Mutating an antibody Fv against head decoration protein

The target was head decoration protein: MGYAPDFSKQAEYFPVDLIGGDFPLKTESITLEAKQNLKRGAVLGKKTESGKYVLSAKLAGDDKPIADGSEKPTRILAEDIDATNGDTVTVAYKTGSFYFGGISFGKGHSIESLKVDFDTQPRSIFIEG

The starting Fv, with its heavy (H:) and light (L:) chains each numbered sequentially, was: VH: QVQLQESGPGLVKPSETLSLTCTVSGFSISSAFVHWVRQAPGKGLEWLGVIKAGEYQNYNTPFTSRLTISVDTSKNQFSLKLSSVTAADTAVYYCARSVRNALGHWGQGTLVTVSS VL: EIVLTQSPDFQSVTPKEKVTITCRASQSVLRQLHWYQQKPDQSPKLLIKHASTLESGIPSRFSGSGSGTDFTLTINSLEAEDAATYYCQQQLGEVPTFGQGTKLEIK

Co-folded model of the target and the binder:
Amino acid sequence: MGYAPDFSKQAEYFPVDLIGGDFPLKTESITLEAKQNLKRGAVLGKKTESGKYVLSAKLAGDDKPIADGSEKPTRILAEDIDATNGDTVTVAYKTGSFYFGGISFGKGHSIESLKVDFDTQPRSIFIEG
Amino acid sequence: QVQLQESGPGLVKPSETLSLTCTVSGFSISSAFVHWVRQAPGKGLEWLGVIKAGEYQNYNTPFTSRLTISVDTSKNQFSLKLSSVTAADTAVYYCARSVRNALGHWGQGTLVTVSS
Amino acid sequence: EIVLTQSPDFQSVTPKEKVTITCRASQSVLRQLHWYQQKPDQSPKLLIKHASTLESGIPSRFSGSGSGTDFTLTINSLEAEDAATYYCQQQLGEVPTFGQGTKLEIK
Repeated sequence: MGYAPDFSKQAEYFPVDLIGGDFPLKTESITLEAKQNLKRGAVLGKKTESGKYVLSAKLAGDDKPIADGSEKPTRILAEDIDATNGDTVTVAYKTGSFYFGGISFGKGHSIESLKVDFDTQPRSIFIEG
Repeated sequence: QVQLQESGPGLVKPSETLSLTCTVSGFSISSAFVHWVRQAPGKGLEWLGVIKAGEYQNYNTPFTSRLTISVDTSKNQFSLKLSSVTAADTAVYYCARSVRNALGHWGQGTLVTVSS
Repeated sequence: EIVLTQSPDFQSVTPKEKVTITCRASQSVLRQLHWYQQKPDQSPKLLIKHASTLESGIPSRFSGSGSGTDFTLTINSLEAEDAATYYCQQQLGEVPTFGQGTKLEIK
């Protein structure tokens, strides 16, 4: 649960089903950059230079804009993954319809901005709700 | 209530085209992913294909050259045409609707026999 | 193509017993594995979706577990009406596929 304590506590009370609709699911292997511990449903962006994925955020911890490419959401993490100690190969959804209550993301994104961001790409990821 | 109902001829001659229609109610066909699945007598289930009108379609690999699935949104129906049938195509044919990427609603099925 | 192999193919069971059916996928399907019940001369009915989520209206004696390649359907206290064939189905690969089925009969 990446962005609001209230949302993460609500998810703990109710089973959160990430799959929110019927668009066909497709996955791919990705490299998640080190120093991250993420849950299934995390919204990922790809760093242009390295090709590695991180939790997608528009703002860094010091509120400066992120512009390394990872600010653009592109994938949904398919499994819990602990990459604290090193880059880790894992699986992410490249297509599908996902429930808004099952996703998480970094600073500067919102459910509304993510809907817009995914709609401005070849449409393959849909946020439901 | 969501309902799906298959209709069509129960007997088809070898080498001809099997044609079935599924009429749906309780939802709009234009908003749904709908599927065809079949089951040969005494055998397991075989997925044939899926369609969402104007957005997506896919067929099971062995059927890509013989199978067409189409939608008539004005009649709230979708159809299956399977060309060049043989006895191996004898089966109960089901239409179904996805619910959160699982097949949550099914028709009652219709037996189609391929025989001279 | 992702092949799903169920075990056992057939089981003769006594009411009130716990029944376990397994489904093994030839490659990971994550949690995108569903279970269906089919009684004689009826269409399949969805029981469990996404490995463990019970479909609305299905008795709580049914449960599912697993992820990746190994999945289990459990009937905790079998009822006579549970005599049926059970199928697993994956919906992650390019083409959805079904397991071969497990037939349960009452002794």

All structures and binding effects described here were inferred by computation, and none was measured.

The first mutant carried H:F33W, in CDR-H1. The binder with this mutation was predicted to outbind the starting design. H:Phe33 had rested against a target loop at Asp22, Phe23 and Pro24, and tryptophan met the same residues. Its larger ring system probably covered that stretch more fully, which would suit the flat, nonpolar faces of phenylalanine and proline. The gain came even though L:His50 lost a hydrogen bond to target Asp17. This mutant became the current lead.

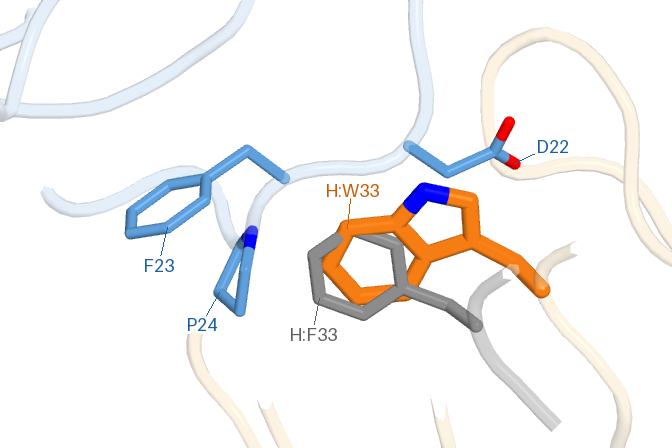
H:F33W is shown beside target Asp22, Phe23 and Pro24, with the old side chain in gray, the new one in orange and target residues in blue. In every panel, a dashed line is a polar contact in that particular model; the text follows the consensus of the predictions, so the two can differ.

The next mutant combined H:Y56W+H:A102W, in CDR-H2 and CDR-H3. On this prediction, the pair would make binding far weaker. H:Tyr56 had leaned on target Pro24, while H:Ala102 had no consistent contact with the target. The mutant could not be placed reliably, so there were no new contacts to interpret. The added bulk may have been hard to accommodate, but neither tryptophan could be blamed individually. Both were dropped.

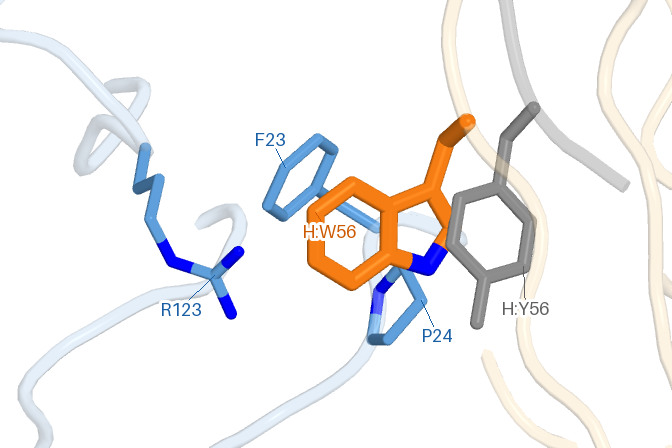
H:Y56W is shown with target Phe23, Pro24 and Arg123.

Introducing L:S52T, in CDR-L2, was expected to leave binding essentially intact. Neither serine nor threonine engaged the target in a sustained way, so the extra methyl group apparently had nothing to act on. The current lead stayed as it was.

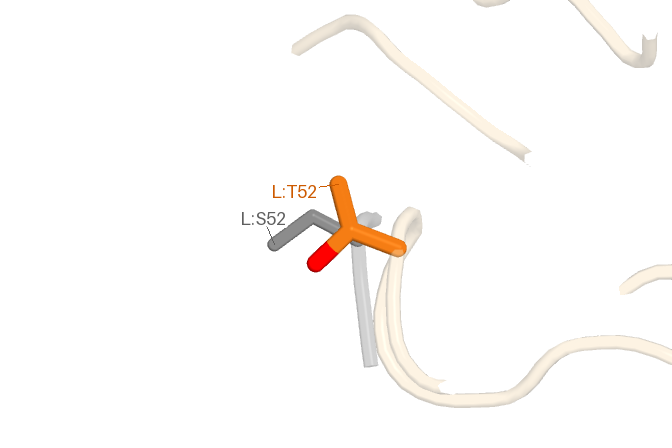
L:S52T is shown with no target residue near enough to be drawn.

Introduced into the current lead, H:E55D in CDR-H2 produced almost no net change in computed binding. Glutamate had only grazed target Phe23, and the shorter aspartate made no lasting contact. Elsewhere, H:Arg100 lost its salt bridge to target Asp17, which suggested that this charge pair was not decisive by itself. The mutation was not kept.

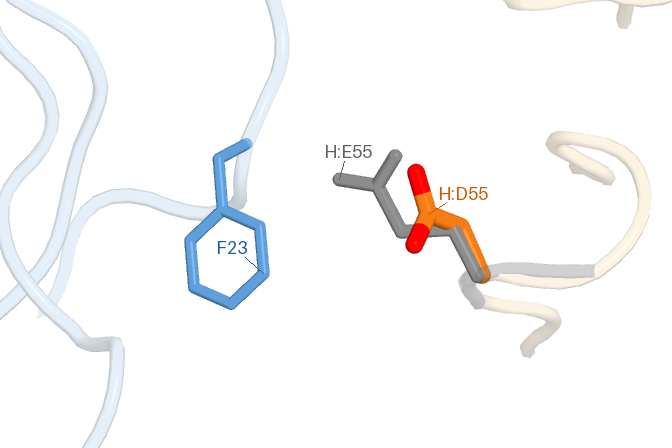
H:E55D is shown with target Phe23.

For the H:N101L mutant, altered in CDR-H3, the interface was predicted to bind better. Asparagine had lain against target Asp22 and formed a hydrogen bond to it through its own backbone. Leucine preserved both interactions and also reached target Ile19 and Leu25. Placing a hydrocarbon side chain between such residues can shield nonpolar surface from water, a likely source of the gain. A backbone hydrogen bond from H:Val99 to target Asp22 disappeared without cancelling the benefit. H:N101L joined H:F33W in the current lead.

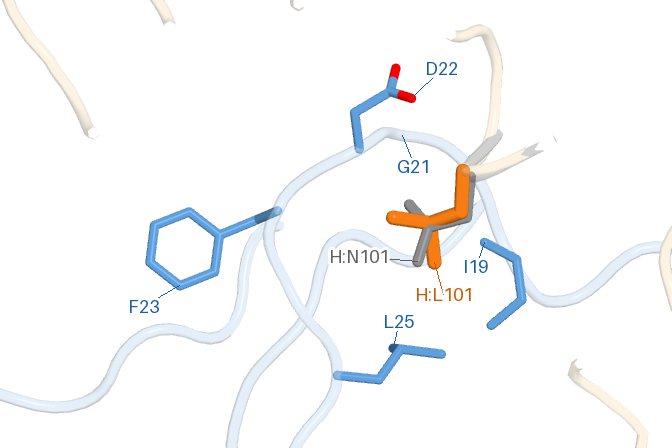
H:N101L is shown with target Ile19, Gly21, Asp22, Phe23 and Leu25.

The sequence containing L:Q32I+L:Q91H, in CDR-L1 and CDR-L3, bound the target more tightly in the prediction. L:Gln32 had sat against target Ile19 and Leu25, and isoleucine kept those partners while replacing a polar amide with hydrocarbon. L:Gln91 had only brushed target Leu25, and histidine there held no regular contact. A better match between L:Ile32 and the nonpolar patch was a plausible explanation, although neither mutation was tested alone. Both were carried into the current lead.

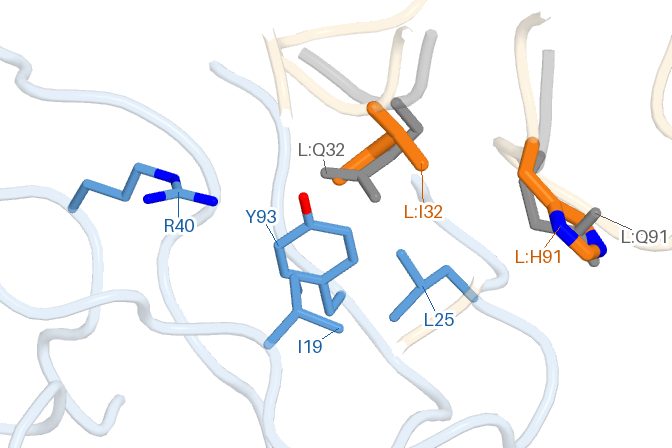
L:Q32I+L:Q91H is shown with target Ile19, Leu25, Arg40 and Tyr93.

The binder with H:W33V was predicted to underperform the current lead by a wide margin. Tryptophan had spanned target Asp22, Phe23 and Pro24, whereas the small, branched valine reached only Asp22. The effects spread to the light chain, where L:Gly93 lost its backbone hydrogen bond with target Leu25 and L:Glu94 no longer nestled against target Lys26. A new hydrogen bond from H:Tyr56 to the backbone of target Asp22 and a contact between L:His50 and target Asp17 did not compensate. Together with the earlier comparison to phenylalanine, this suggested that the position needed a broad aromatic surface. H:Trp33 was retained.

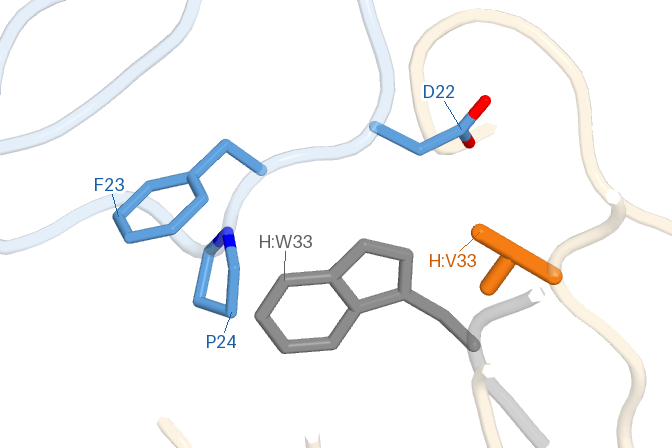
H:W33V is shown with target Asp22, Phe23 and Pro24.

Another mutant paired H:V99Y+L:L92F, in CDR-H3 and CDR-L3. As modelled, these mutations would make binding weaker. H:Tyr99 skimmed target Asp22 just as valine had, gaining no evident contact from its ring. L:Leu92 had pressed against target Leu25, but phenylalanine met Thr27, on a target strand, instead. Next to it, L:Gly93 lost its backbone hydrogen bond with target Leu25, and L:Glu94 lost both its close contact and its salt bridge with target Lys26. The phenyl ring may have displaced CDR-L3, though a contribution from H:V99Y could not be excluded. Neither mutation was kept.

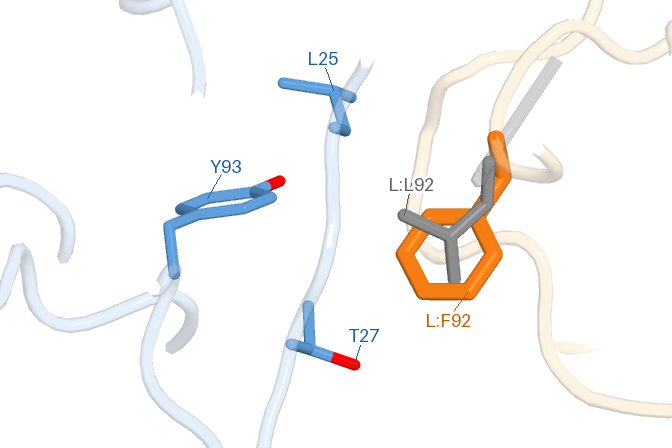
L:L92F is shown with target Leu25, Thr27 and Tyr93.

Introducing H:V99N+L:R31E, in CDR-H3 and CDR-L1, was predicted to leave binding about where it was. H:Asn99 remained at the fringe of target Asp22. L:Arg31 had lain against target Arg40, bringing positive charges together, and glutamate replaced that arrangement with a salt bridge. The contacts did not explain why this brought no gain. In general, a salt bridge may only repay the cost of stripping water from its charges, and here the mutations might also have offset each other. The current lead was unchanged.

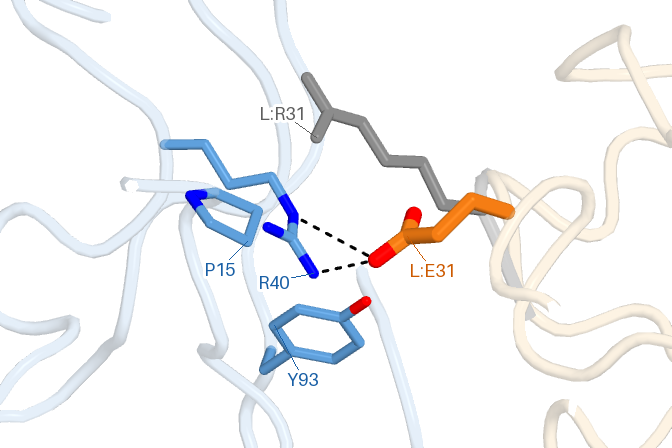
L:R31E is shown with target Pro15, Arg40 and Tyr93.

Introduced into the current lead, H:W33H+H:L101N produced a large loss in predicted binding. H:Trp33 had covered target Asp22 through Pro24, and H:Leu101 had touched target Ile19, Asp22 and Leu25. No dependable arrangement of the mutant complex emerged, so its contacts were unknown. Both replacements were more polar, and histidine offered a much smaller ring. The loss agreed with the earlier single mutations at these positions, but it could not be divided between them. The pair was discarded.

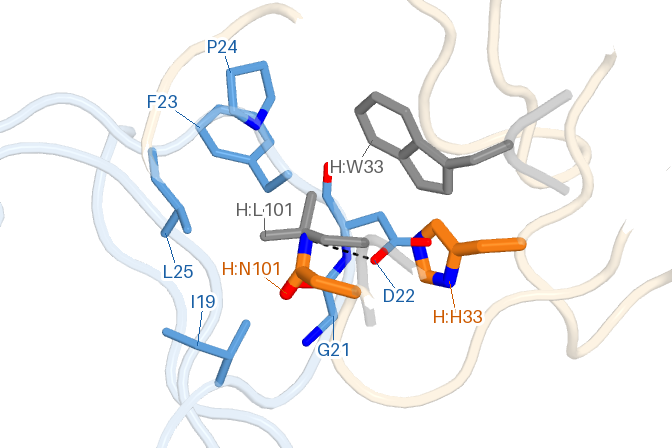
H:W33H+H:L101N is shown with target Ile19 and the stretch from Gly21 to Leu25.

For the H:G104A+L:G93S mutant, altered in CDR-H3 and CDR-L3, the modelled interface bound much as before. Neither H:Gly104 nor the alanine replacing it made persistent contact with the target. L:Gly93 had shared a backbone hydrogen bond with target Leu25, which serine did not maintain. That bond therefore seemed dispensable here, and its disappearance in earlier mutants was unlikely to be the whole reason for their losses. These mutations were not adopted.

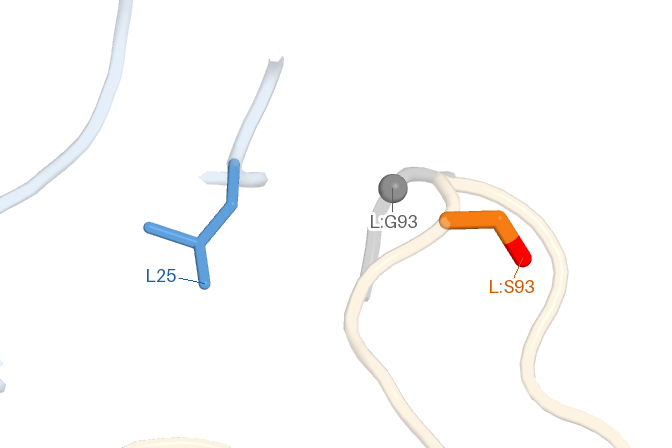
L:G93S is shown with target Leu25.

The sequence containing H:L101M+L:L92F was computed to bind far more loosely. H:Met101 kept leucine's contacts with target Ile19, Asp22 and Leu25, including the backbone hydrogen bond. L:Phe92 again met target Thr27 in place of Leu25. The L:Gly93 hydrogen bond was lost, as was the salt bridge from H:Arg100 to target Asp17. Both mutants containing L:L92F had now fared poorly, casting suspicion on it without isolating it. The more flexible methionine might also have carried a cost despite touching the same residues. The current lead kept both leucines.

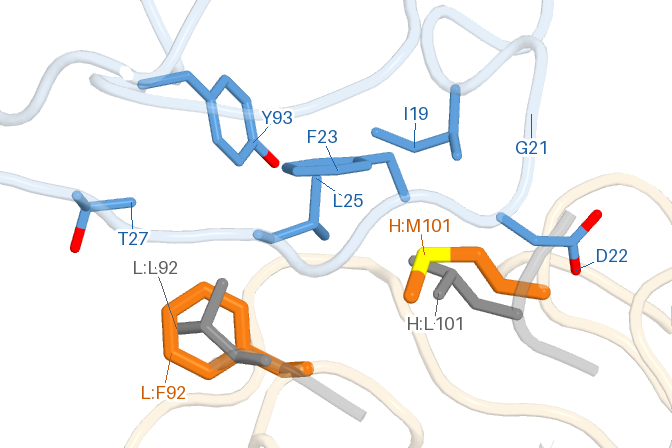
H:L101M+L:L92F is shown with target residues including Ile19, Asp22, Leu25 and Thr27.

The binder with L:R31Y was predicted to roughly match the current lead. Tyrosine stayed against target Arg40 without the charge repulsion and also reached target Ile19, while L:His50 lost its own contact with Ile19. One contact may simply have been traded for another. As with the mutant carrying glutamate here, removing the like-charge pairing brought no clear benefit, so it was probably a small burden at most. L:Arg31 stayed.

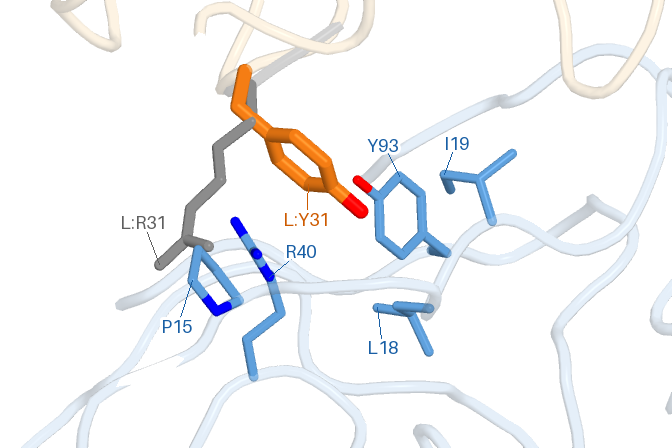
L:R31Y is shown with target Pro15, Leu18, Ile19, Arg40 and Tyr93.

According to the prediction, H:L101I would make binding little different. Isoleucine kept the backbone hydrogen bond to target Asp22 and lay against target Asp22 and Leu25, but no longer reached Ile19. This implied that a branched nonpolar side chain meeting Leu25 mattered more than the particular contact with Ile19. Leucine was retained.

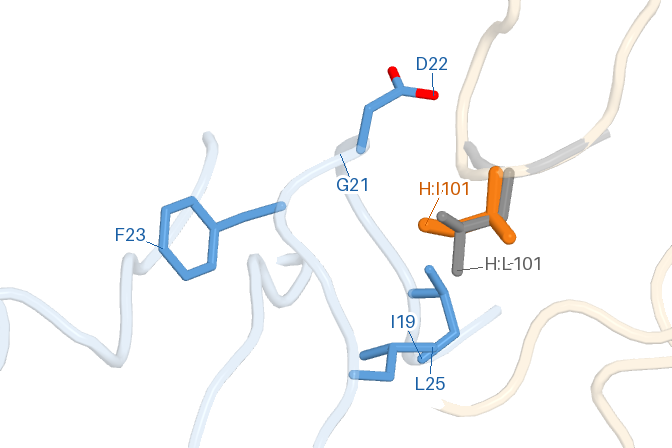
H:L101I is shown with target Ile19, Gly21, Asp22, Phe23 and Leu25.

The best design overall carried H:F33W+H:N101L+L:Q32I+L:Q91H. It was predicted to bind far better than the starting Fv, and its interface was modelled with confidence.

Its sequence was: VH: QVQLQESGPGLVKPSETLSLTCTVSGFSISSAWVHWVRQAPGKGLEWLGVIKAGEYQNYNTPFTSRLTISVDTSKNQFSLKLSSVTAADTAVYYCARSVRLALGHWGQGTLVTVSS VL: EIVLTQSPDFQSVTPKEKVTITCRASQSVLRILHWYQQKPDQSPKLLIKHASTLESGIPSRFSGSGSGTDFTLTINSLEAEDAATYYCQQHLGEVPTFGQGTKLEIK

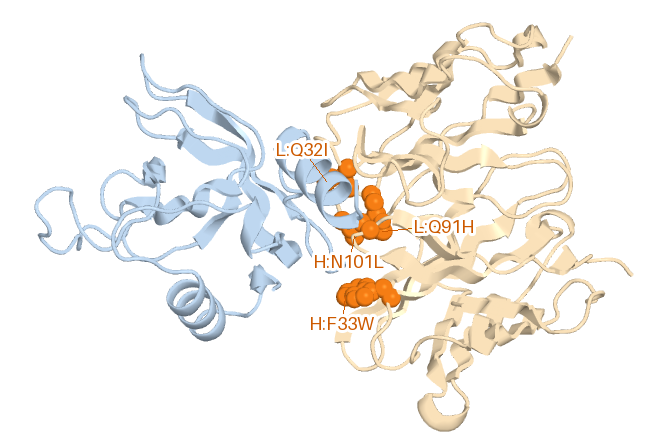
The whole final complex is shown with the target in pale blue, the binder in pale orange and the side chains that differ from the start as orange spheres.

The predictions favored a binder that covered the target loop from Asp17 to Leu25 with well-fitted nonpolar side chains. That meant a large aromatic residue at H:33, best tryptophan among those tried, over target Asp22, Phe23 and Pro24, and leucine or isoleucine at H:101 against target Leu25. L:Ile32, favored in combination with L:His91, met target Ile19 and Leu25, and L:Leu92 also bordered Leu25. Around this core, H:Ser98 and the backbones of H:Arg100 and H:Leu101 formed hydrogen bonds to target Asp22, while H:Arg100 and L:Glu94 paired with target Asp17 and Lys26, respectively. H:Tyr56 rested on target Pro24, and L:Leu30 on target Ala78, Glu79 and Tyr93, though the need for these surrounding contacts was not tested separately.

The predictions argued against a small side chain at H:33 and a return to asparagine at H:101. They also disfavored the combinations that put histidine at H:33, phenylalanine at L:92, or tryptophans at H:56 and H:102. Conservative changes at the periphery and relief of the charge repulsion near target Arg40 offered little expected gain.